# Side-chain changes at the interface of a nanobody with a RimM PRC barrel protein

The nanobody covers a surface of β-strands, adjoining loops and a short helix, where hydrophobic side chains lie beside acidic ones. This surface belongs to the ribosome maturation factor RimM PRC barrel domain-containing protein of an unclassified Elusimicrobiota bacterium; the sequence shown may be a single domain.

Target sequence: MWKVSELAGSRVETTDGMFLGLLTDVIPTGANDVFVVRDEDREVLIPALKTVVVEVSIQDKKIVVKPPPGLLEIYAGPPGSGNPR

Starting nanobody (VHH) sequence: EVQLVESGGGLVQAGGSLRLFCAASGFTSPILLAAWLRQAPGKRREWVATILYPGIKEYADSVKDRFTISRDNAKNTVSLQMNSLKPEDTAIYFCARYNPGGGRPFSSRWFYWGQGTQVTVSS

Computed backbone of the complex, before any changes:
């Protein structure tokens, strides 16, 4: 997997062109890493799976993902500590 | 203040089952990323299982098919069902949980740890 220093600051977008935020961290979880993606107060966790991460461009500072079904809906919930709107 | 408390540990015979629980207080969001790790006497802490919403679960090879990680967002708990236990499963089991919005890029606080619960499997 990529190091955090190589990916930090990358724009993370869905395959549909939705901007999710900037990558701020990569969490190791034993089997697969998890991308921490932030846009202001909103934080989305994206599993770095082959079926989810479609494109990684270090030169363009761009990551394109296809989030698993249901993932983005939990981040559209009510406001809270670090909770998406 | 965030607190994690593991429970459900104990003494069990080989072939038996236990269910561990990790209860959290101070979290206001759903359980997004949580993990179980274990440390046997004289050994390094070893990863056991991870759960990432919306249902992605990963397991160490040594426990695959025997252990199941689960979450219950209504009760704010993460659990680990352990079946077909073996003496080599003897360890202190720790819960780790990510708190969204609690961390900054520099912060080690994006993972919180419980104190652990002892599991002892006798022959």
């Amino acid at each position: 997997m990529w190091k955090v220093s190589e990916l930090a600051g990358s724009r993370v977008e869905t395959t549909d062109g939705m901007f999710l935020g900037l990558l701020t961290d990569v969490i190791p979880t034993g089997a697969n890493d998890v991308f921490v993606v932030r846009d202001e107060d909103r934080e989305v966790l994206i599993p770095a799976l082959k079926t989810v991460v479609v494109e990684v461009s270090i030169q363009d500072k761009k990551i394109v993902v296809k989030p698993p079904p249901g993932l983005l809906e939990i981040y559209a919930g009510p406001p809270g500590s670090g909770n998406p709107r | 203040e965030v607190q994690l408390v593991e429970s459900g540990g104990g003494l069990v015979q080989a072939g038996g089952s236990l269910r561990l629980f990790c209860a959290a207080s101070g979290f206001t969001s759903p359980i997004l990323l949580a993990a179980w790790l274990r440390q046997a006497p004289g050994k390094r802490r070893e990863w056991v299982a991870t759960i990432l919403y919306p249902g992605i679960k990963e397991y160490a090879d040594s426990v695959k098919d025997r252990f199941t990680i689960s979450r219950d967002n209504a009760k704010n708990t993460v659990s680990l069902q352990m079946n077909s236990l073996k003496p080599e499963d003897t360890a202190i089991y720790f819960c780790a949980r990510y708190n969204p919005g609690g961390g900054r890029p520099f912060s080690s606080r994006w993972f919180y740890w419980g104190q652990g619960t002892q599991v002892t499997v006798s022959s």

All structures and binding outcomes described here come from computation, not measurement. Residues are numbered sequentially along each chain, rather than by an antibody scheme. Each mutant is made from, and compared with, the best design so far, and its changes are carried forward only where stated.

## 1. L52V/Y98F

Binder Leu52, in CDR2, rests on target Leu45 and Pro47. Binder Tyr98, in CDR3, contacts target Ile27, Glu43 and Leu45 and hydrogen-bonds to Glu43. Incorporating L52V/Y98F is predicted to reduce affinity. No reliable pose emerges. A shorter aliphatic side chain and a missing hydroxyl could each contribute.

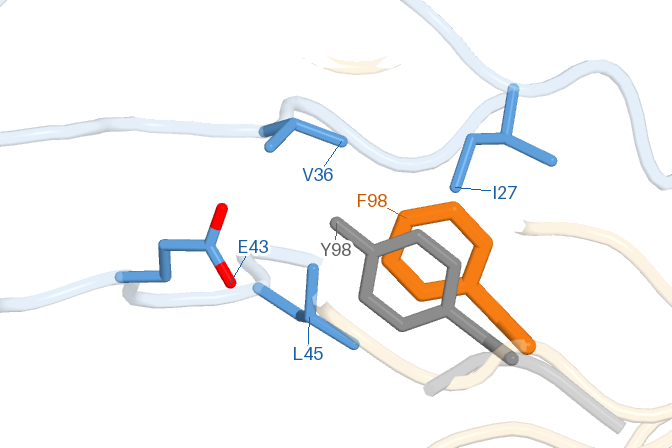
Y98F beside target Ile27, Val36, Glu43 and Leu45, with the old side chain gray, the new one orange and target residues blue. The close-ups each come from a single predicted structure, whose polar contacts are dashed; the text counts only contacts that most of the models share.

## 2. T50Y

Binder Thr50, in CDR2, lies against target Thr29 and hydrogen-bonds to its backbone. T50Y seems to hurt predicted binding. The mutant cannot be placed with confidence; tyrosine may be too large to fit beside this target loop.

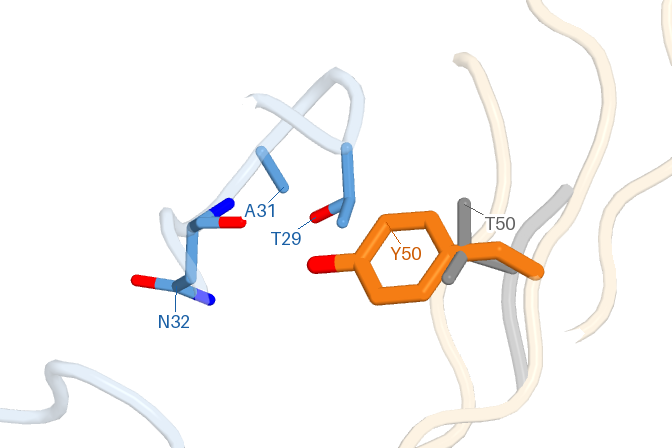
T50Y laid onto the earlier design's pose, with target Thr29, Ala31 and Asn32.

## 3. G103Q

Binder Gly103, in CDR3, only grazes target Arg38. Once G103Q is made, the modelled interaction is about as strong as before. Glutamine finds no lasting partner, suggesting that it faces solvent. Binder Thr50 loses its packing against target Thr29 at no evident cost.

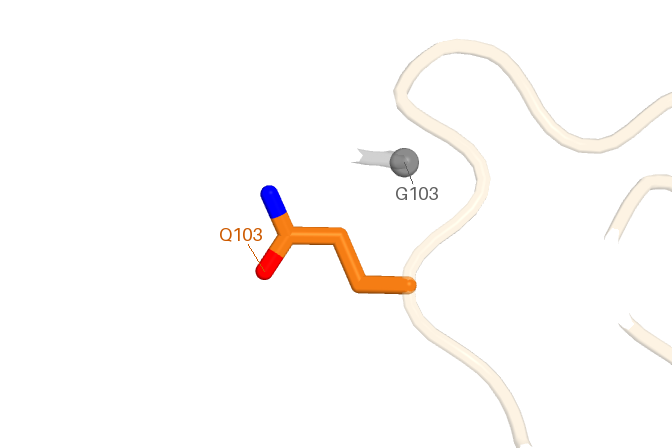
G103Q, with no target residue near enough to draw.

## 4. Y53V

Binder Tyr53, in CDR2, touches Ile74 of the target helix. Y53V yields a much tighter predicted binder and is carried forward. Valine contacts target Leu71, Ile74 and Tyr75, although binder Thr50 no longer packs against target Thr29. The compact, branched side chain probably nests against this hydrophobic helix face better than a long phenolic one.

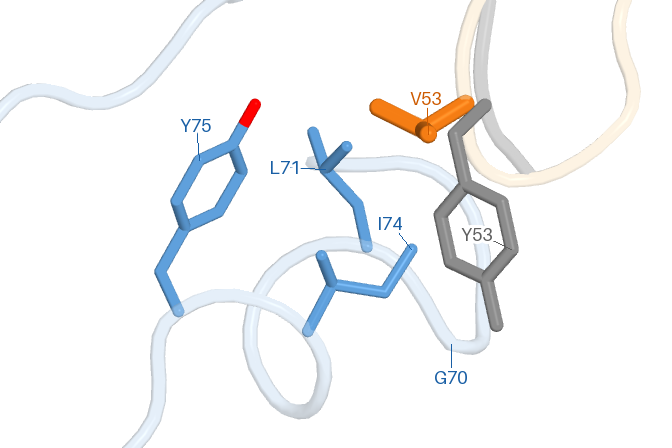
Y53V with target Gly70, Leu71, Ile74 and Tyr75.

## 5. L32P/G55D

Binder Leu32, in CDR1, leans on target Tyr75, while binder Gly55, in CDR2, has no persistent target contact. Incorporating L32P/G55D is expected to lower affinity. Proline touches target Leu45 and Tyr75, aspartate remains unengaged, and binder Ile56 gains target Leu49. These contacts do not explain the decline; either change might strain its loop.

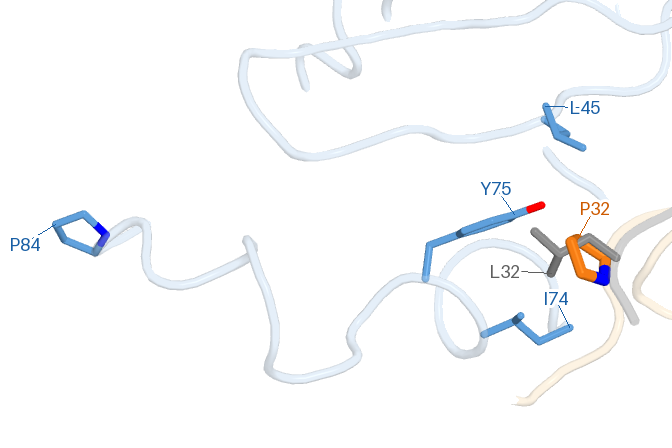
L32P with target Leu45, Ile74, Tyr75 and Pro84.

## 6. S108D

Binder Ser108, in CDR3, makes no consistent contact with the target. S108D seems not to matter for computed binding. Aspartate also stays clear, so its charge is presumably accommodated by water.

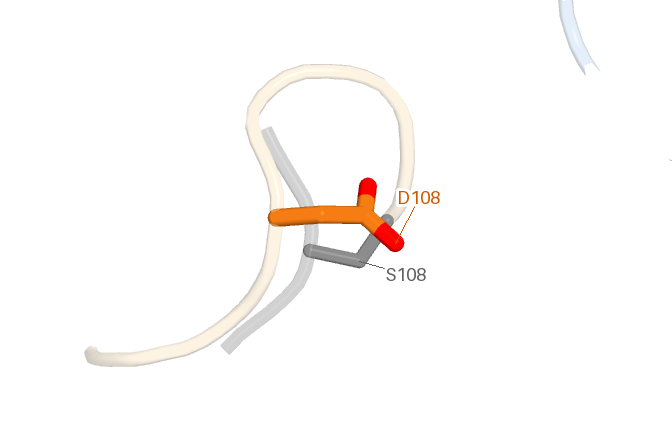
S108D, with no target residue within drawing range.

## 7. R109W

Binder Arg109, also in CDR3, has no regular partner on the target. Once R109W is made, the predicted interaction is undermined. Tryptophan gains no contact, and binder Pro54 loses target Pro68. The effect may be indirect, as nothing at position 109 accounts for it.

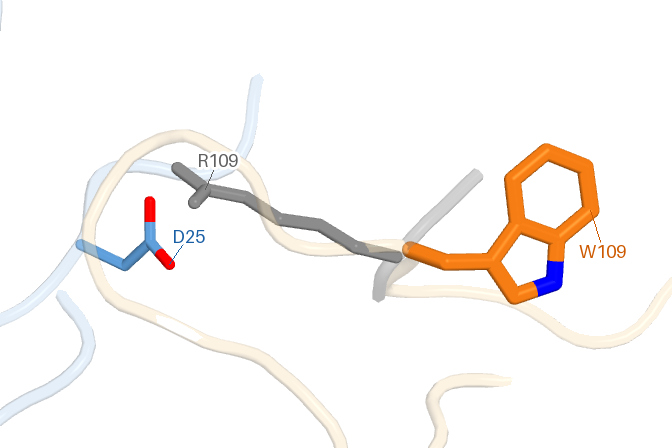
R109W with target Asp25.

## 8. R109E

R109E reverses the charge of the same unengaged binder arginine. It yields a binder predicted to be roughly equivalent to the best design so far. Glutamate likewise forms no stable contact. Positive charge thus appears dispensable, and tryptophan's penalty more likely reflects its bulk or hydrophobicity.

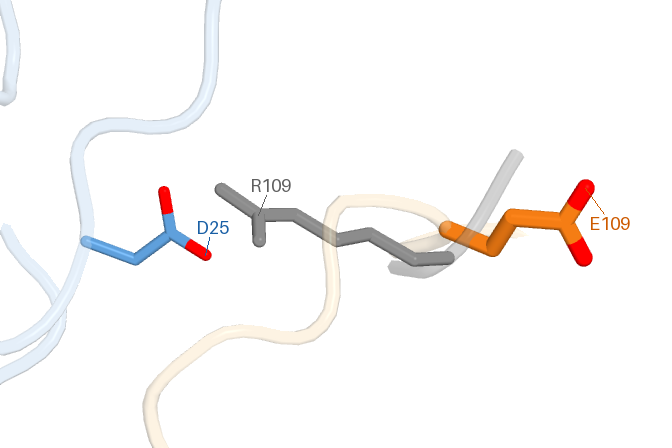
R109E with target Asp25.

## 9. Y98V

Binder Tyr98 spans Ile27, Glu43 and Leu45 on the target strands, with a hydrogen bond to Glu43. Incorporating Y98V is predicted to reduce affinity sharply. No dependable pose is obtained. Valine presumably lacks both the reach to cover the hydrophobic pair and a donor for the carboxylate. Mutant 1, which also lacks the hydroxyl, is consistent with this reading.

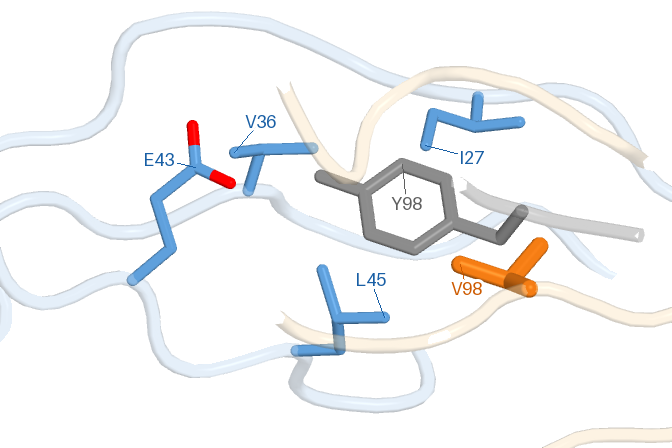
Y98V with target Ile27, Val36, Glu43 and Leu45.

## 10. P100R

Binder Pro100, in CDR3, brushes target Glu43. P100R seems to make little difference to modelled binding. Arginine lies against target Glu43 and Pro84, but the backbone of binder Gly101 loses its hydrogen bond to Glu43. The gain and loss may cancel.

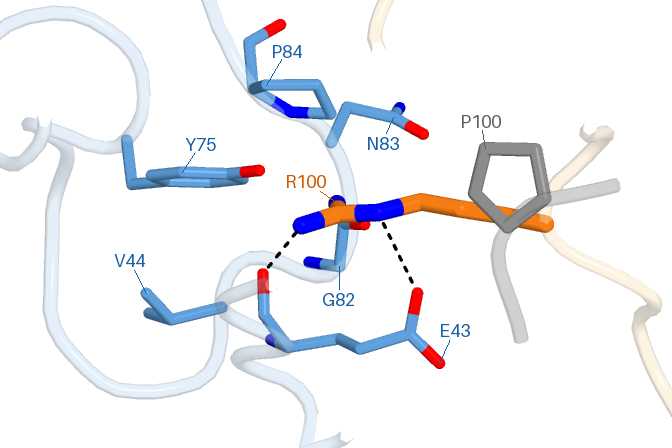
P100R with target Glu43, Tyr75, Asn83 and Pro84.

## 11. P54S/F111L

Binder Pro54, in CDR2, sits against target Pro68, Gly70 and Leu71, and binder Phe111, in CDR3, against target Ile27. Once P54S/F111L is made, the computed interaction is severely weakened. The binding mode becomes uncertain. Nonpolar surface is removed at two separate patches, a plausible cause, but neither change can be singled out.

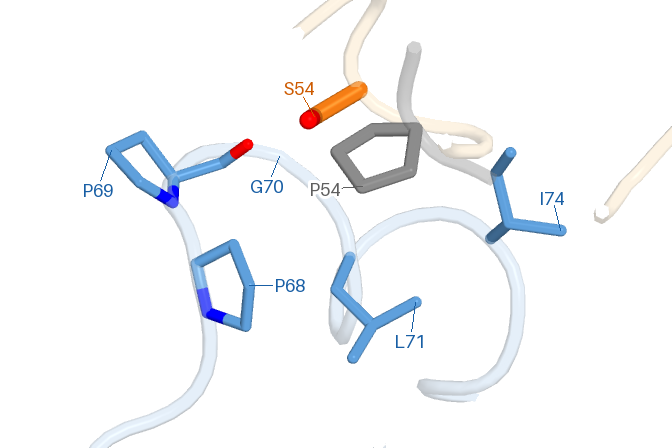
P54S with target Pro68, Pro69, Gly70, Leu71 and Ile74.

## 12. L32A

Binder Leu32 contacts target Tyr75. L32A, applied to this design, yields a looser predicted binder. Alanine only skims target Leu45, while binder Leu52 picks up target Val34. A methyl group is probably too short to reach the helix. Proline reaches it in mutant 5, so that decline likely has another cause.

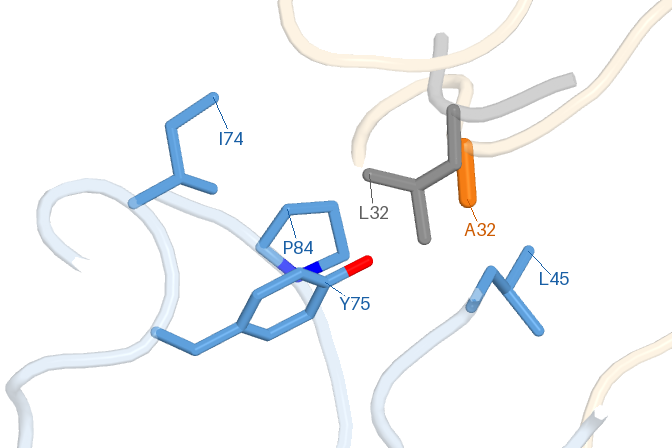
L32A with target Leu45, Ile74, Tyr75 and Pro84.

## 13. P30I/E58W

Binder Pro30, in CDR1, has no sustained target contact. Binder Glu58, in CDR2, touches target Ala31 and Asn32, hydrogen-bonding to the latter. Incorporating P30I/E58W is predicted to boost affinity, and both changes are carried forward.

Isoleucine meets target Pro84 and Arg85. Tryptophan covers target Ala31, Asn32, Val34 and Pro47 and hydrogen-bonds to target Thr29, including its backbone. Binder Leu33, Thr50 and Ile56 gain target Val34, Thr29 and Pro68, respectively, whereas binder Leu32 and Val53 lose target Tyr75, and binder Pro54 loses target Pro68. Greater burial of nonpolar surface probably helps, though the share of each change is unknown.

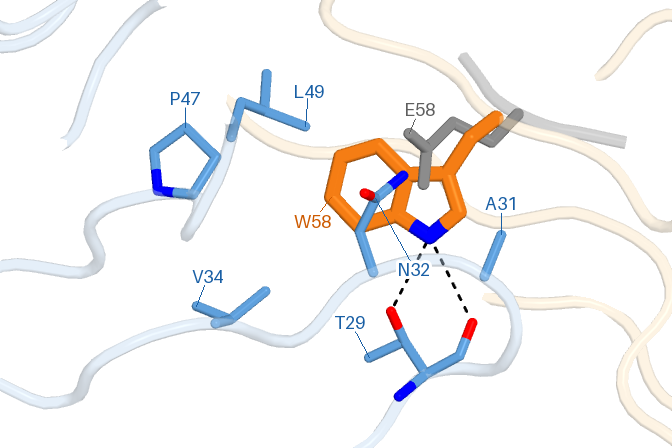
E58W with target Thr29, Ala31, Asn32, Val34, Pro47 and Leu49.

## 14. S29M

Binder Ser29, in CDR1, makes marginal contact with target Pro84. S29M seems to help predicted binding and is carried forward. Methionine lies on target Asn83, and binder Leu32 and Val53 regain target Tyr75. Binder Leu33 loses target Ile27, and binder Thr50 and Trp58 lose their hydrogen bonds to the target Thr29 backbone. Better packing on the target's tail and helix may outweigh these losses.

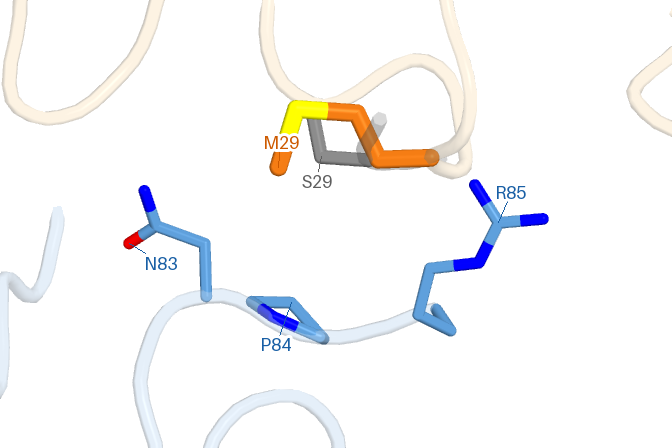
S29M with target Asn83, Pro84 and Arg85.

## 15. R104S/W110I

In CDR3, binder Arg104 has no stable target contact, whereas binder Trp110 covers target Asp25, Ile27 and Pro28 and hydrogen-bonds to Asp25. Once R104S/W110I is made, the modelled interaction is weakened. Serine remains unengaged, isoleucine retains only target Ile27, and the binder Thr28 backbone loses its hydrogen bond to target Arg85. Removal of the indole is a plausible cause, although it is not tested alone.

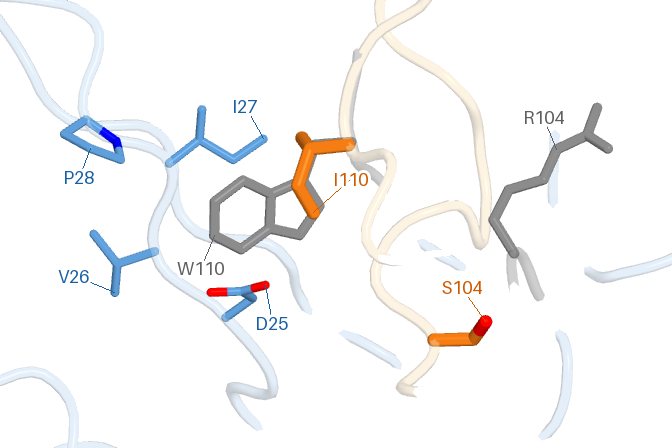
R104S/W110I with target Asp25, Val26, Ile27 and Pro28.

## 16. W58Y/W110M

Binder Trp58 hydrogen-bonds to target Thr29 and rests on target Asn32, Val34 and Pro47; binder Trp110 engages target Asp25, Ile27 and Pro28. W58Y/W110M yields a far looser predicted binder. Tyrosine touches only target Asn32 and Leu49, and methionine disengages.

Binder Trp47 gains target Ala31 and a hydrogen bond to the target Thr29 backbone, and binder Ile56 gains target Pro47. Binder Thr28 and Leu32 lose target Arg85 and Pro84, respectively. The decline probably reflects the joint loss of broad rings and their hydrogen bonds.

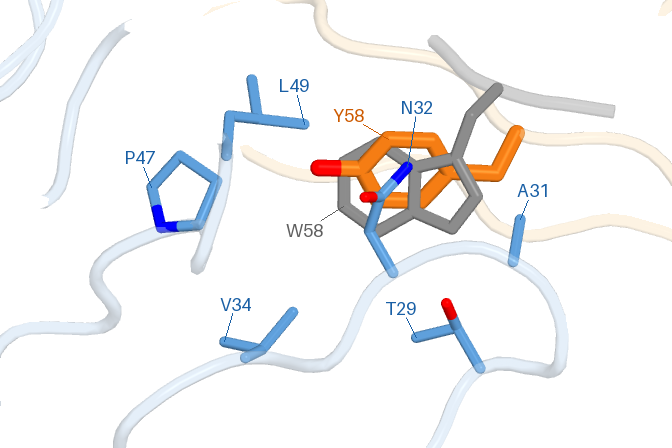
W58Y with target Thr29, Ala31, Asn32, Val34, Pro47 and Leu49.

## 17. L52F

Binder Leu52 sits on target Leu45 and Pro47. Incorporating L52F is expected to reduce affinity greatly. Phenylalanine keeps both contacts and adds target Val34, Ile46 and Leu71. However, binder Leu32 and Val53 lose target Tyr75, and binder Thr28 loses its hydrogen bond to target Arg85. The ring may act as a wedge, touching more residues while displacing the surrounding interface.

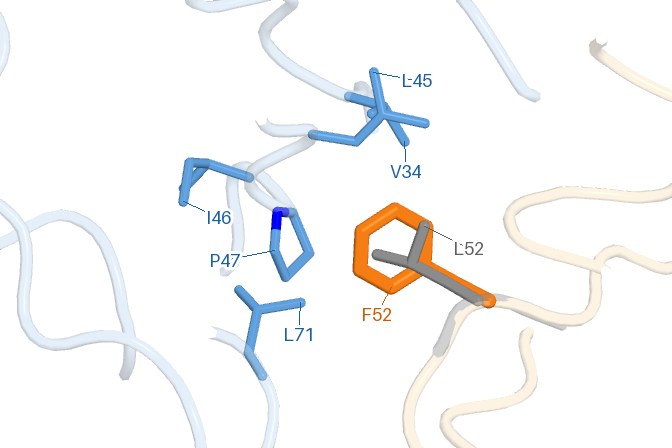
L52F with target Val34, Leu45, Ile46, Pro47 and Leu71.

## The resulting design and the target's preferences

The best design overall is mutant 14, which carries S29M/P30I/Y53V/E58W. It is predicted to bind far better than the starting nanobody, with moderate confidence in the modelled interface.

Final sequence: EVQLVESGGGLVQAGGSLRLFCAASGFTMIILLAAWLRQAPGKRREWVATILVPGIKWYADSVKDRFTISRDNAKNTVSLQMNSLKPEDTAIYFCARYNPGGGRPFSSRWFYWGQGTQVTVSS

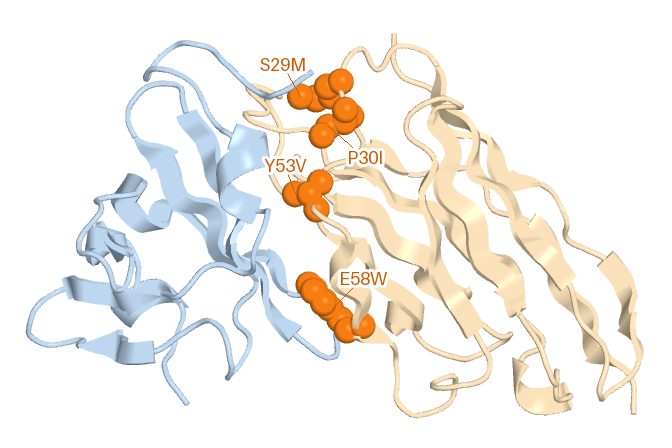
The whole final complex, with the target pale blue, the binder pale orange and side chains that differ from the start as orange spheres.

The predictions favor aromatic side chains that can also donate hydrogen bonds. Binder Tyr98 and Trp110 cover target Ile27 while pairing with target Glu43 and Asp25, respectively, and binder Trp58 links target Thr29 with the Val34 and Pro47 patch. Of these, only position 98 is tested alone.

On and beside the target helix, the predictions favor moderately sized aliphatic groups: binder Leu32, Leu52 and Val53. Binder Met29, and possibly Ile30, adds useful nonpolar packing toward the target's C-terminal end. Binder Pro54 and Phe111 appear worth retaining, although they are tested only together.

The models disfavor large rings at binder positions 50, 52, 53 and 109, shortened side chains at 32 and 98, and the paired changes that remove Trp110. The polar or charged changes tried at binder positions 100, 103, 108 and 109 offer no predicted gain.